# Mutating a minibinder against a Bacillales DUF4375 protein

On the surface of this DUF4375 domain-containing protein from Bacillales, a loop displays isoleucine, tryptophan, methionine and phenylalanine in a row. Acidic residues flank this hydrophobic patch, and a 92-residue helical minibinder covers it with its first and third helices.

Target sequence: MTNEDYESVVQNATKFSDMSLPVWHLEITGKCLCELSNFDLIRCIRQDVFTDLATFEIIERIDEQNTPFYADIDSMELMEKLSSVNSDILSAYKSKLDKMIENVETNGLIDLADIWMFDEQKETYQGYINIIKSKIH

Starting binder: MELTAKEKFDKYKKEAEEVIGAIKKSKEVEKEAFFRVLYLHEQLSKAYNIAFAKGELTDKEINDYFIISKQAFNLSDYVRKKSEAGEINFYN

Predicted complex (target, then binder):
């Protein structure tokens, strides 16, 4: 099931490589939030489309460490994009973000030293967390 | 006699941990080591799926697989970013 879902999303991404913003927007409007790929959520943030809802879903996925694509590695890019979100939107999710950050830093799967291959990667990830903290405090 | 899925899981987990550990200790990755991690992760994932479906893995072994999978993906992300920056070239 996961491999079939992966192949479908890859085929759709390839099909959508020429997709204009209005066509892509219509496509994602027909999906529920949980059905959007990480690529869709990242594009929402980049192009400021459904940013509030995409921010909510990105927080959930970082907390769950779950993605239909290249799975757990996308957490770095999701955290990067989350850190770029406007502080007014992030502040609206302050309680949710505080919980997510606590889980990542003290109890979270990603903050375990063993998953990082190089210190540079851990430092970059923590940098995104620090940006979020500054925006909501 | 061909190894069972559980025996393959044990073998590939050990080999992956050794290569990944060596990369982390040296704080650098060479082309051969990178592709070996990719190969071992692929073989480990195949064995994992079968052994997990048969209920042959402990919670610790499932967690160990999760850690190795994240390590392999983080290594791939590192190599991709360095390649995009022109600092390494593993695909020529």
């Amino acid at each position: 099931m996961t491999n079939e879902d992966y192949e479908s999303v890859v085929q759709n991404a390839t099909k959508f490589s020429d997709m204009s913003l209005p066509v892509w927007h219509l496509e994602i409007t027909g999906k529920c939030l949980c059905e959007l790929s990480n690529f869709d959520l990242i594009r929402c943030i980049r192009q400021d489309v459904f940013t509030d809802l995409a921010t909510f879903e990105i927080i959930e996925r970082i907390d769950e460490q779950n993605t239909p694509f290249y799975a757990d590695i996308d957490s770095m890019e999701l955290m990067e994009k989350l850190s770029s979100v406007n502080s007014d939107i992030l502040s609206a999710y302050k309680s949710k973000l505080d919980k997510m950050i606590e889980n990542v830093e003290t109890n979270g799967l990603i903050d375990l030293a063993d998953i990082w291959m190089f210190d540079e990667q851990k430092e970059t990830y923590q940098g995104y967390i620090n940006i979020i903290k500054s925006k909501i405090h | 006699m061909e190894l069972t899925a559980k025996e393959k899981f044990d073998k590939y987990k050990k080999e992956a941990e050794e290569v990944i550990g060596a990369i982390k200790k040296s704080k650098e990755v060479e082309k051969e080591a990178f592709f070996r991690v990719l190969y071992l992760h692929e073989q480990l994932s195949k064995a994992y799926n079968i052994a997990f479906a048969k209920g042959e893995l402990t919670d610790k072994e499932i967690n160990d697989y999760f850690i190795i999978s994240k390590q392999a993906f983080n290594l791939s992300d590192y190599v991709r970013k360095k390649s995009e920056a022109g600092e390494i070239n593993f695909y020529n």

All structures and binding outcomes here come from computer prediction, not from experiment. Each variant is built on the working design, the best so far, and compared with it.

## I23M, V29Q, F73M and Y78L

Together, these mutations give a large predicted loss. Binder residues I23 (helix 1), V29 (a loop) and Y78 (helix 3) originally surround the target's F118, while binder F73 touches target I73. The model cannot place the variant reliably, but trading away two aromatic rings and making V29 polar plausibly weakens hydrophobic packing.

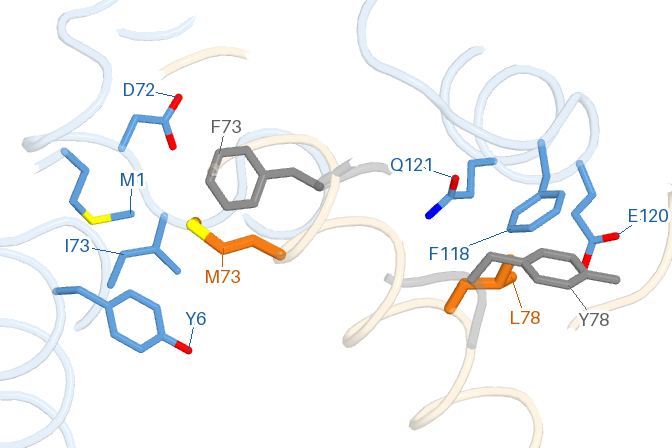
Y78L and F73M near target F118, Q121 and I73, with old side chains in gray, new ones in orange and target residues in blue. In every panel, a dashed line is a polar contact in that particular model; the text follows the consensus of the predictions, so the two can differ.

## I67F, Q71K, Y78H and K82E

This helix 3 variant is predicted to be strongly deleterious, and its placement is uncertain. In the working design, I67 and Q71 lie against target I115, Q71 hydrogen-bonds to the target's D114 backbone, and Y78 meets target F118. K82E replaces the salt-bridge partner of target E120 with a like charge, one of several possible causes.

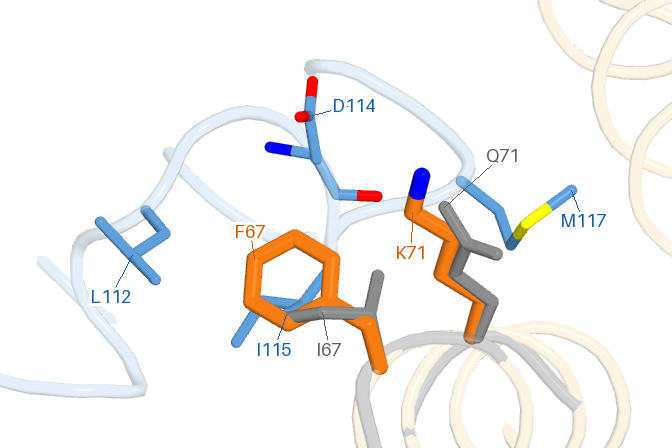
Q71K and I67F, overlaid on the earlier pose, near target D114, I115 and M117.

## E28F and N74Q

The pair brings a predicted loss. The binder's loop residue E28 only grazes target F118, whereas N74 on helix 3 hydrogen-bonds to the target's I115 backbone and rests against W116. Glutamine keeps the amide but may reach too far, though no dependable pose emerges to test that idea.

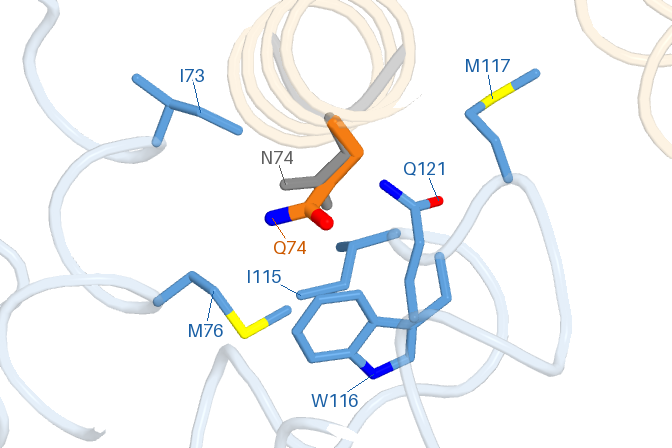
N74Q, overlaid on the earlier pose, near target I115, W116 and Q121.

## K24M, F66L, Q71R and L75F

These mutations are predicted to be deleterious. Binder K24 and Q71 normally hydrogen-bond to the target's D114 backbone and join L75 around target M117, while F66 has no steady partner. The new contacts are unresolved, but methionine cannot donate lysine's hydrogen bond, and the larger residues may crowd the site.

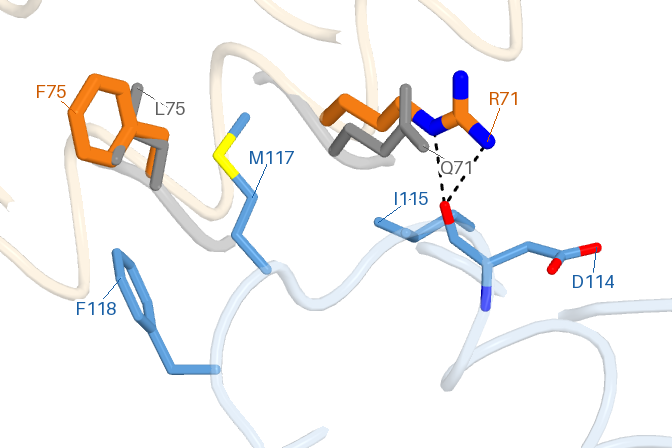
Q71R and L75F near target D114, I115, M117 and F118.

## K70R and L75M

These helix 3 mutations are predicted to be neutral, and the working design stands. Arginine leans on target I115 as lysine did, while methionine keeps target M117 but lets go of F118. The binder shifts, and its K27 gains a salt bridge with target D119, which may offset the missing contact.

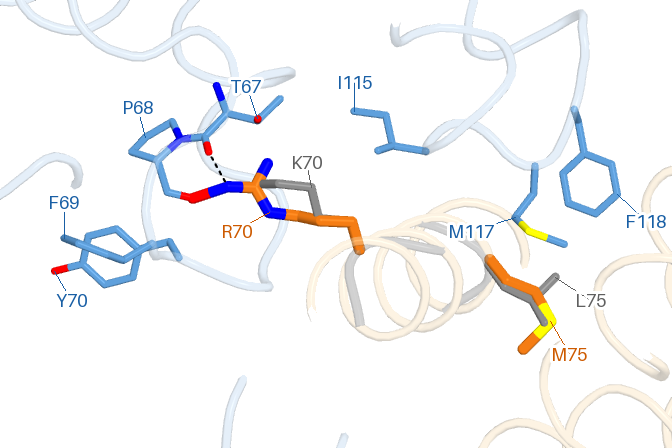
K70R and L75M near target I115, M117 and F118, with the old binder overlaid on the new pose.

## K70L and L75I

A predicted loss follows from this pair, with no trustworthy model of the complex. Binder K70 and L75 had been covering target I115, M117 and F118. Both replacements are hydrophobic, so the trouble may be leucine's lack of a polar tip or isoleucine's branching close to the backbone.

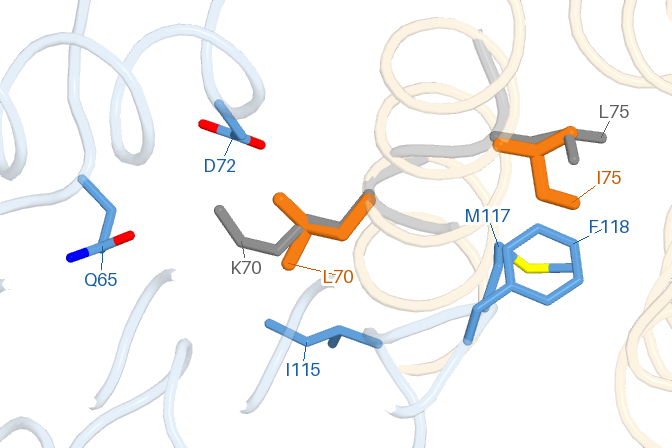
K70L and L75I, overlaid on the earlier pose, near target I115, M117 and F118.

## I20A and K24R

The predicted loss from these helix 1 mutations is large. Both original residues touch target M117, and K24 also bonds to the target's D114 backbone. Alanine removes packing surface and arginine changes the donor's geometry. Either could matter, and the variant is too poorly placed to say more.

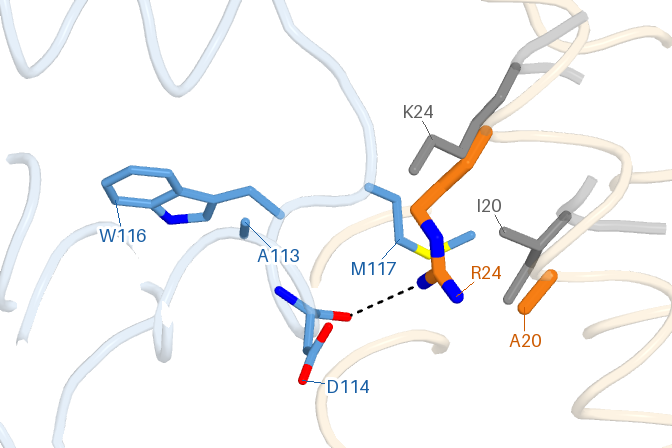
K24R and I20A near target D114 and M117.

## S45K and D77F

This pair gives a predicted gain and becomes the working design. Neither original residue holds a steady contact. K45 on helix 2 now just brushes target D72, but F77 on helix 3 settles against target M76, E77, E80 and Y128. Swapping an acid for a ring plausibly removes repulsion and adds packing, although the mutations are not tested separately.

Elsewhere, binder F35 reaches target A13, F66 meets target L112, and R80 forms a salt bridge with target D74.

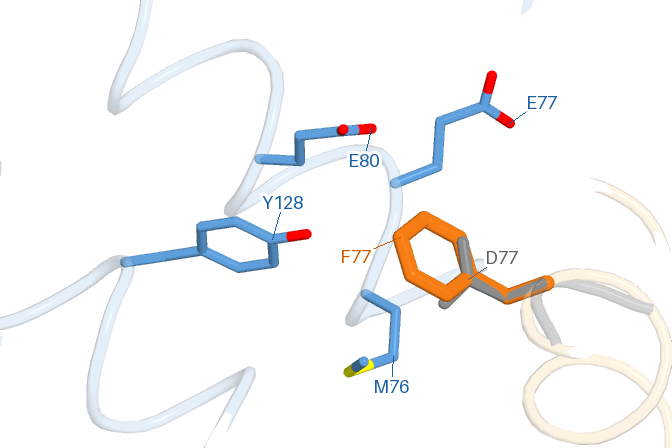
D77F near target M76, E77, E80 and Y128, with the old binder overlaid on the new pose.

## K31P, E42S, K45S and F77K

The combination is predicted to be highly deleterious. K77 forms a salt bridge with target E77 but gives up the ring's broad packing. On helix 2, P31 loses a faint contact with target Y6, S42 grazes target N3, and S45 meets target T2 and N3. The binder shifts, and its F35 leaves target V9 and A13. Lost packing, or proline disturbing the helix, may outweigh the new polar contacts.

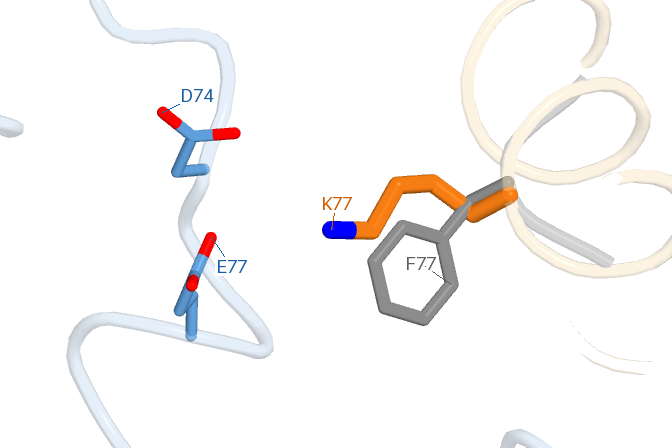
F77K near target D74 and E77, with the old binder overlaid on the new pose.

## K24E and K27M

These mutations produce a large predicted loss and leave the pose undetermined. Binder K27, in a loop, hardly reaches target F118, while K24 donates a hydrogen bond to the target's D114 backbone. Glutamate cannot do that, and removing two positive charges probably suits this acidic target poorly.

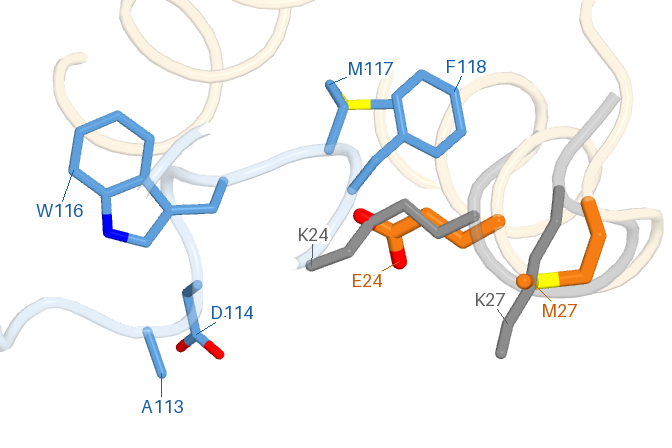
K24E and K27M, overlaid on the earlier pose, near target D114, M117 and F118.

## I20Y, F35W, F66W and R80Y

The result is a large predicted loss. In the working design, I20 touches target M117, F35 lies along the target's first helix, and F66 contacts target Y70, A71 and L112. R80 pairs with target D74 and E77, salt bridges that tyrosine cannot make. The bigger rings may also overfill their sites, though no convincing pose is available.

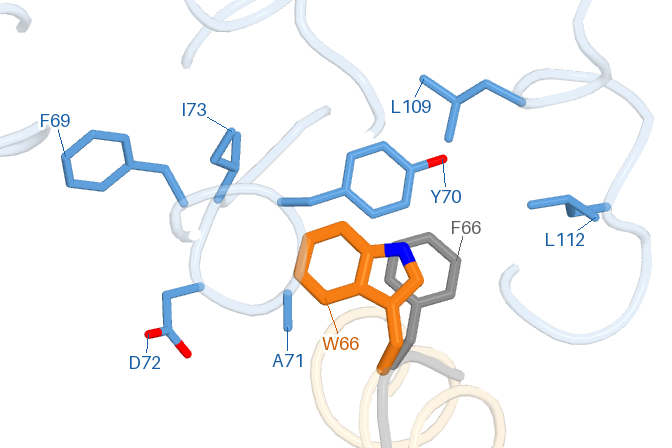
F66W, overlaid on the earlier pose, near target Y70, A71 and L112.

## E42I, K45S, E61D and F77D

This variant is predicted to be deleterious. Binder I42 finds target V9, while S45 and D61 have no steady partners. Of the phenylalanine's contacts, D77 keeps only target M76, and binder F35 and F66 also lose packing. This again suggests that the ring matters, but both variants that remove it also remove K45.

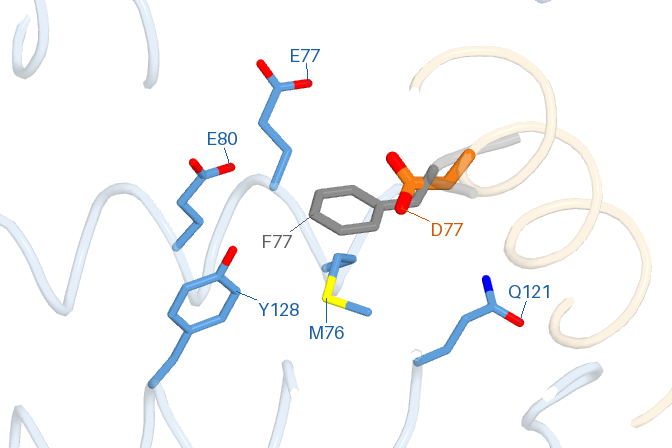
F77D near target M76, E77, E80 and Y128.

## N74Y and L75Y

The two helix 3 tyrosines give a predicted loss. Y74 trades asparagine's bond to the target's I115 backbone for one to S75, and adds packing on target M76 and I115. Y75 keeps leucine's partners, target M117 and F118. Meanwhile, binder Y39, F66 and Q71 lose contacts, so the extra bulk may come at a cost elsewhere.

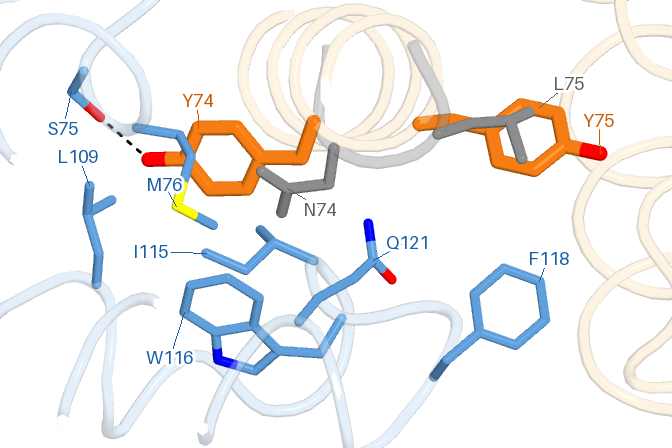
N74Y and L75Y near target S75, M76, I115, W116 and F118.

## E42I, E61D, K70Q and S76K

This set is predicted to be beneficial and becomes the new working design. Where binder E42 had no steady contact, isoleucine meets target V10 and A13, a natural hydrophobic match. Q70 retains lysine's packing on target I115 and its bond to the I73 backbone, but exchanges hydrogen bonds with target Y70 and S75 for one with Q65. Binder K76 skims target D74, and D61 remains unengaged.

The helix 2 contacts also change: binder K31 gains a salt bridge with target E7, E32 reaches target N3, and F35 leaves target V9 and A13 while gaining E7. E42I and E61D also appeared in a losing variant, so no single mutation can claim the gain.

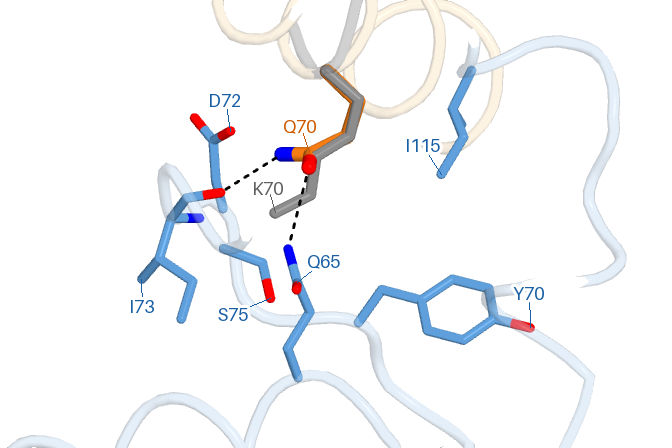
K70Q near target Q65, Y70, I73, S75 and I115.

## K31R, Y39N, F73R and N92M

A large predicted loss accompanies these mutations. Binder R73 makes salt bridges with target D72 and D74 but abandons packing on I73. R31 loses the bridge to target E7, and the terminal M92 loses a faint contact there. N39 only skims target V9, where tyrosine covered M1, Y6 and V9. The new charge pairs apparently cannot repay these losses.

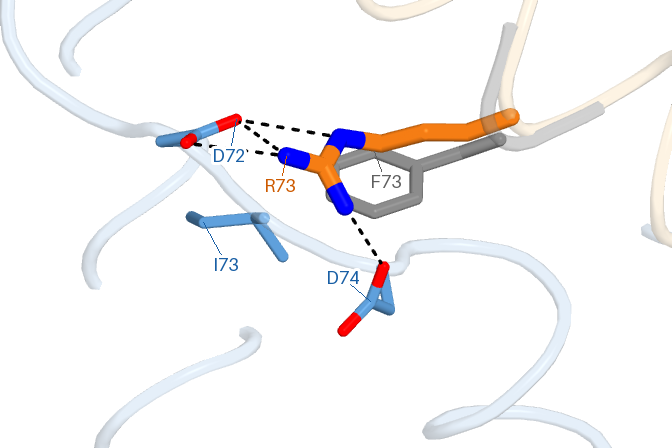
F73R near target D72, I73 and D74.

## R36V and N74S

The pair is predicted to be deleterious. On helix 2, valine scarcely reaches target Y6, which arginine lay against. Binder S74 hydrogen-bonds to target Q121 and the M117 backbone but gives up I115 and W116, and the binder's K31 bridge to target E7 disappears. Like the other replacements for N74, serine may miss asparagine's particular fit, though each comes with a second mutation.

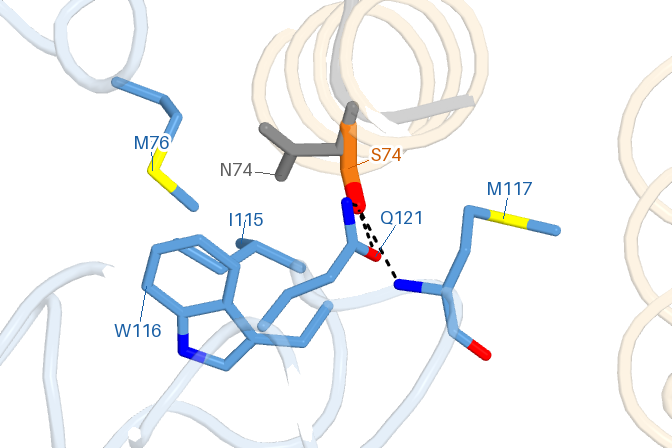
N74S near target I115, W116, M117 and Q121.

## K27L, L38N, S69H and R80H

Here the predicted loss is large. Binder L27 grazes target F118 much as lysine did, but N38 loses leucine's packing on target V10. H69 drops serine's hydrogen bond to target D72, and H80 forfeits arginine's salt bridges with target E77 and E80. Mostly uncharged histidine is probably a poor substitute beside those glutamates.

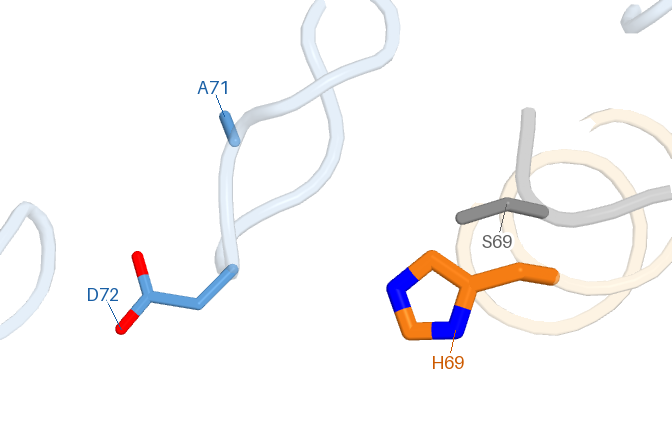
S69H near target A71 and D72.

## The resulting design

The best design carries S45K and D77F together with E42I, E61D, K70Q and S76K. It shows a large predicted gain over the start, and its interface is modelled with confidence.

Final binder: MELTAKEKFDKYKKEAEEVIGAIKKSKEVEKEAFFRVLYLHIQLKKAYNIAFAKGELTDKDINDYFIISQQAFNLKFYVRKKSEAGEINFYN

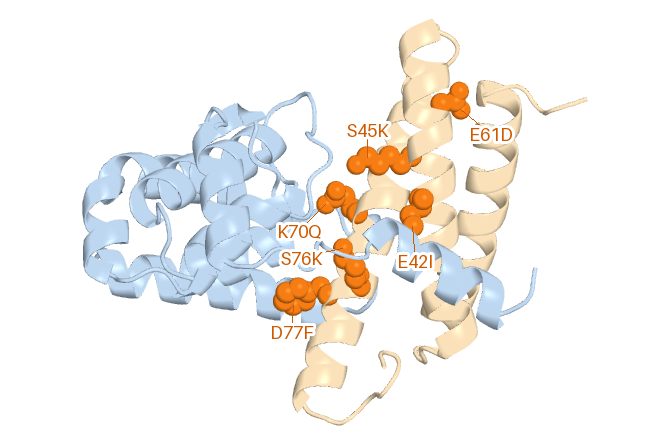
The final complex, with the target in pale blue, the binder in pale orange and side chains that differ from the start as orange spheres.

## What this target wants

Because the mutations come in groups, these preferences are inferences. Around the target's M117 and F118, the predictions favor hydrophobic cover from binder I20, I23, V29, L75 and Y78, along with the long side chain of K24. Binder Q71 and N74 add amides that hydrogen-bond to the target loop's backbone. Position 70 appears to suit a long side chain with a polar tip.

Further along helix 3, the predictions favor phenylalanine at 73 against target I73, and at 77 against target M76 and Y128. The nearby target acids take polar partners: binder Y65 and S69 for D72, R80 for E77 and E80, and K81 for E80. On helix 2, F35, L38, Y39 and I42 supply packing against the target's N-terminal end, while K31 pairs with target E7.

The predictions argue against trading aromatic packing for salt bridges, placing acids at binder positions 24 or 77, replacing N74, or enlarging several well-packed residues at once. They favor preserving the contacts around the hydrophobic loop and adding packing where binder residues are not yet engaged.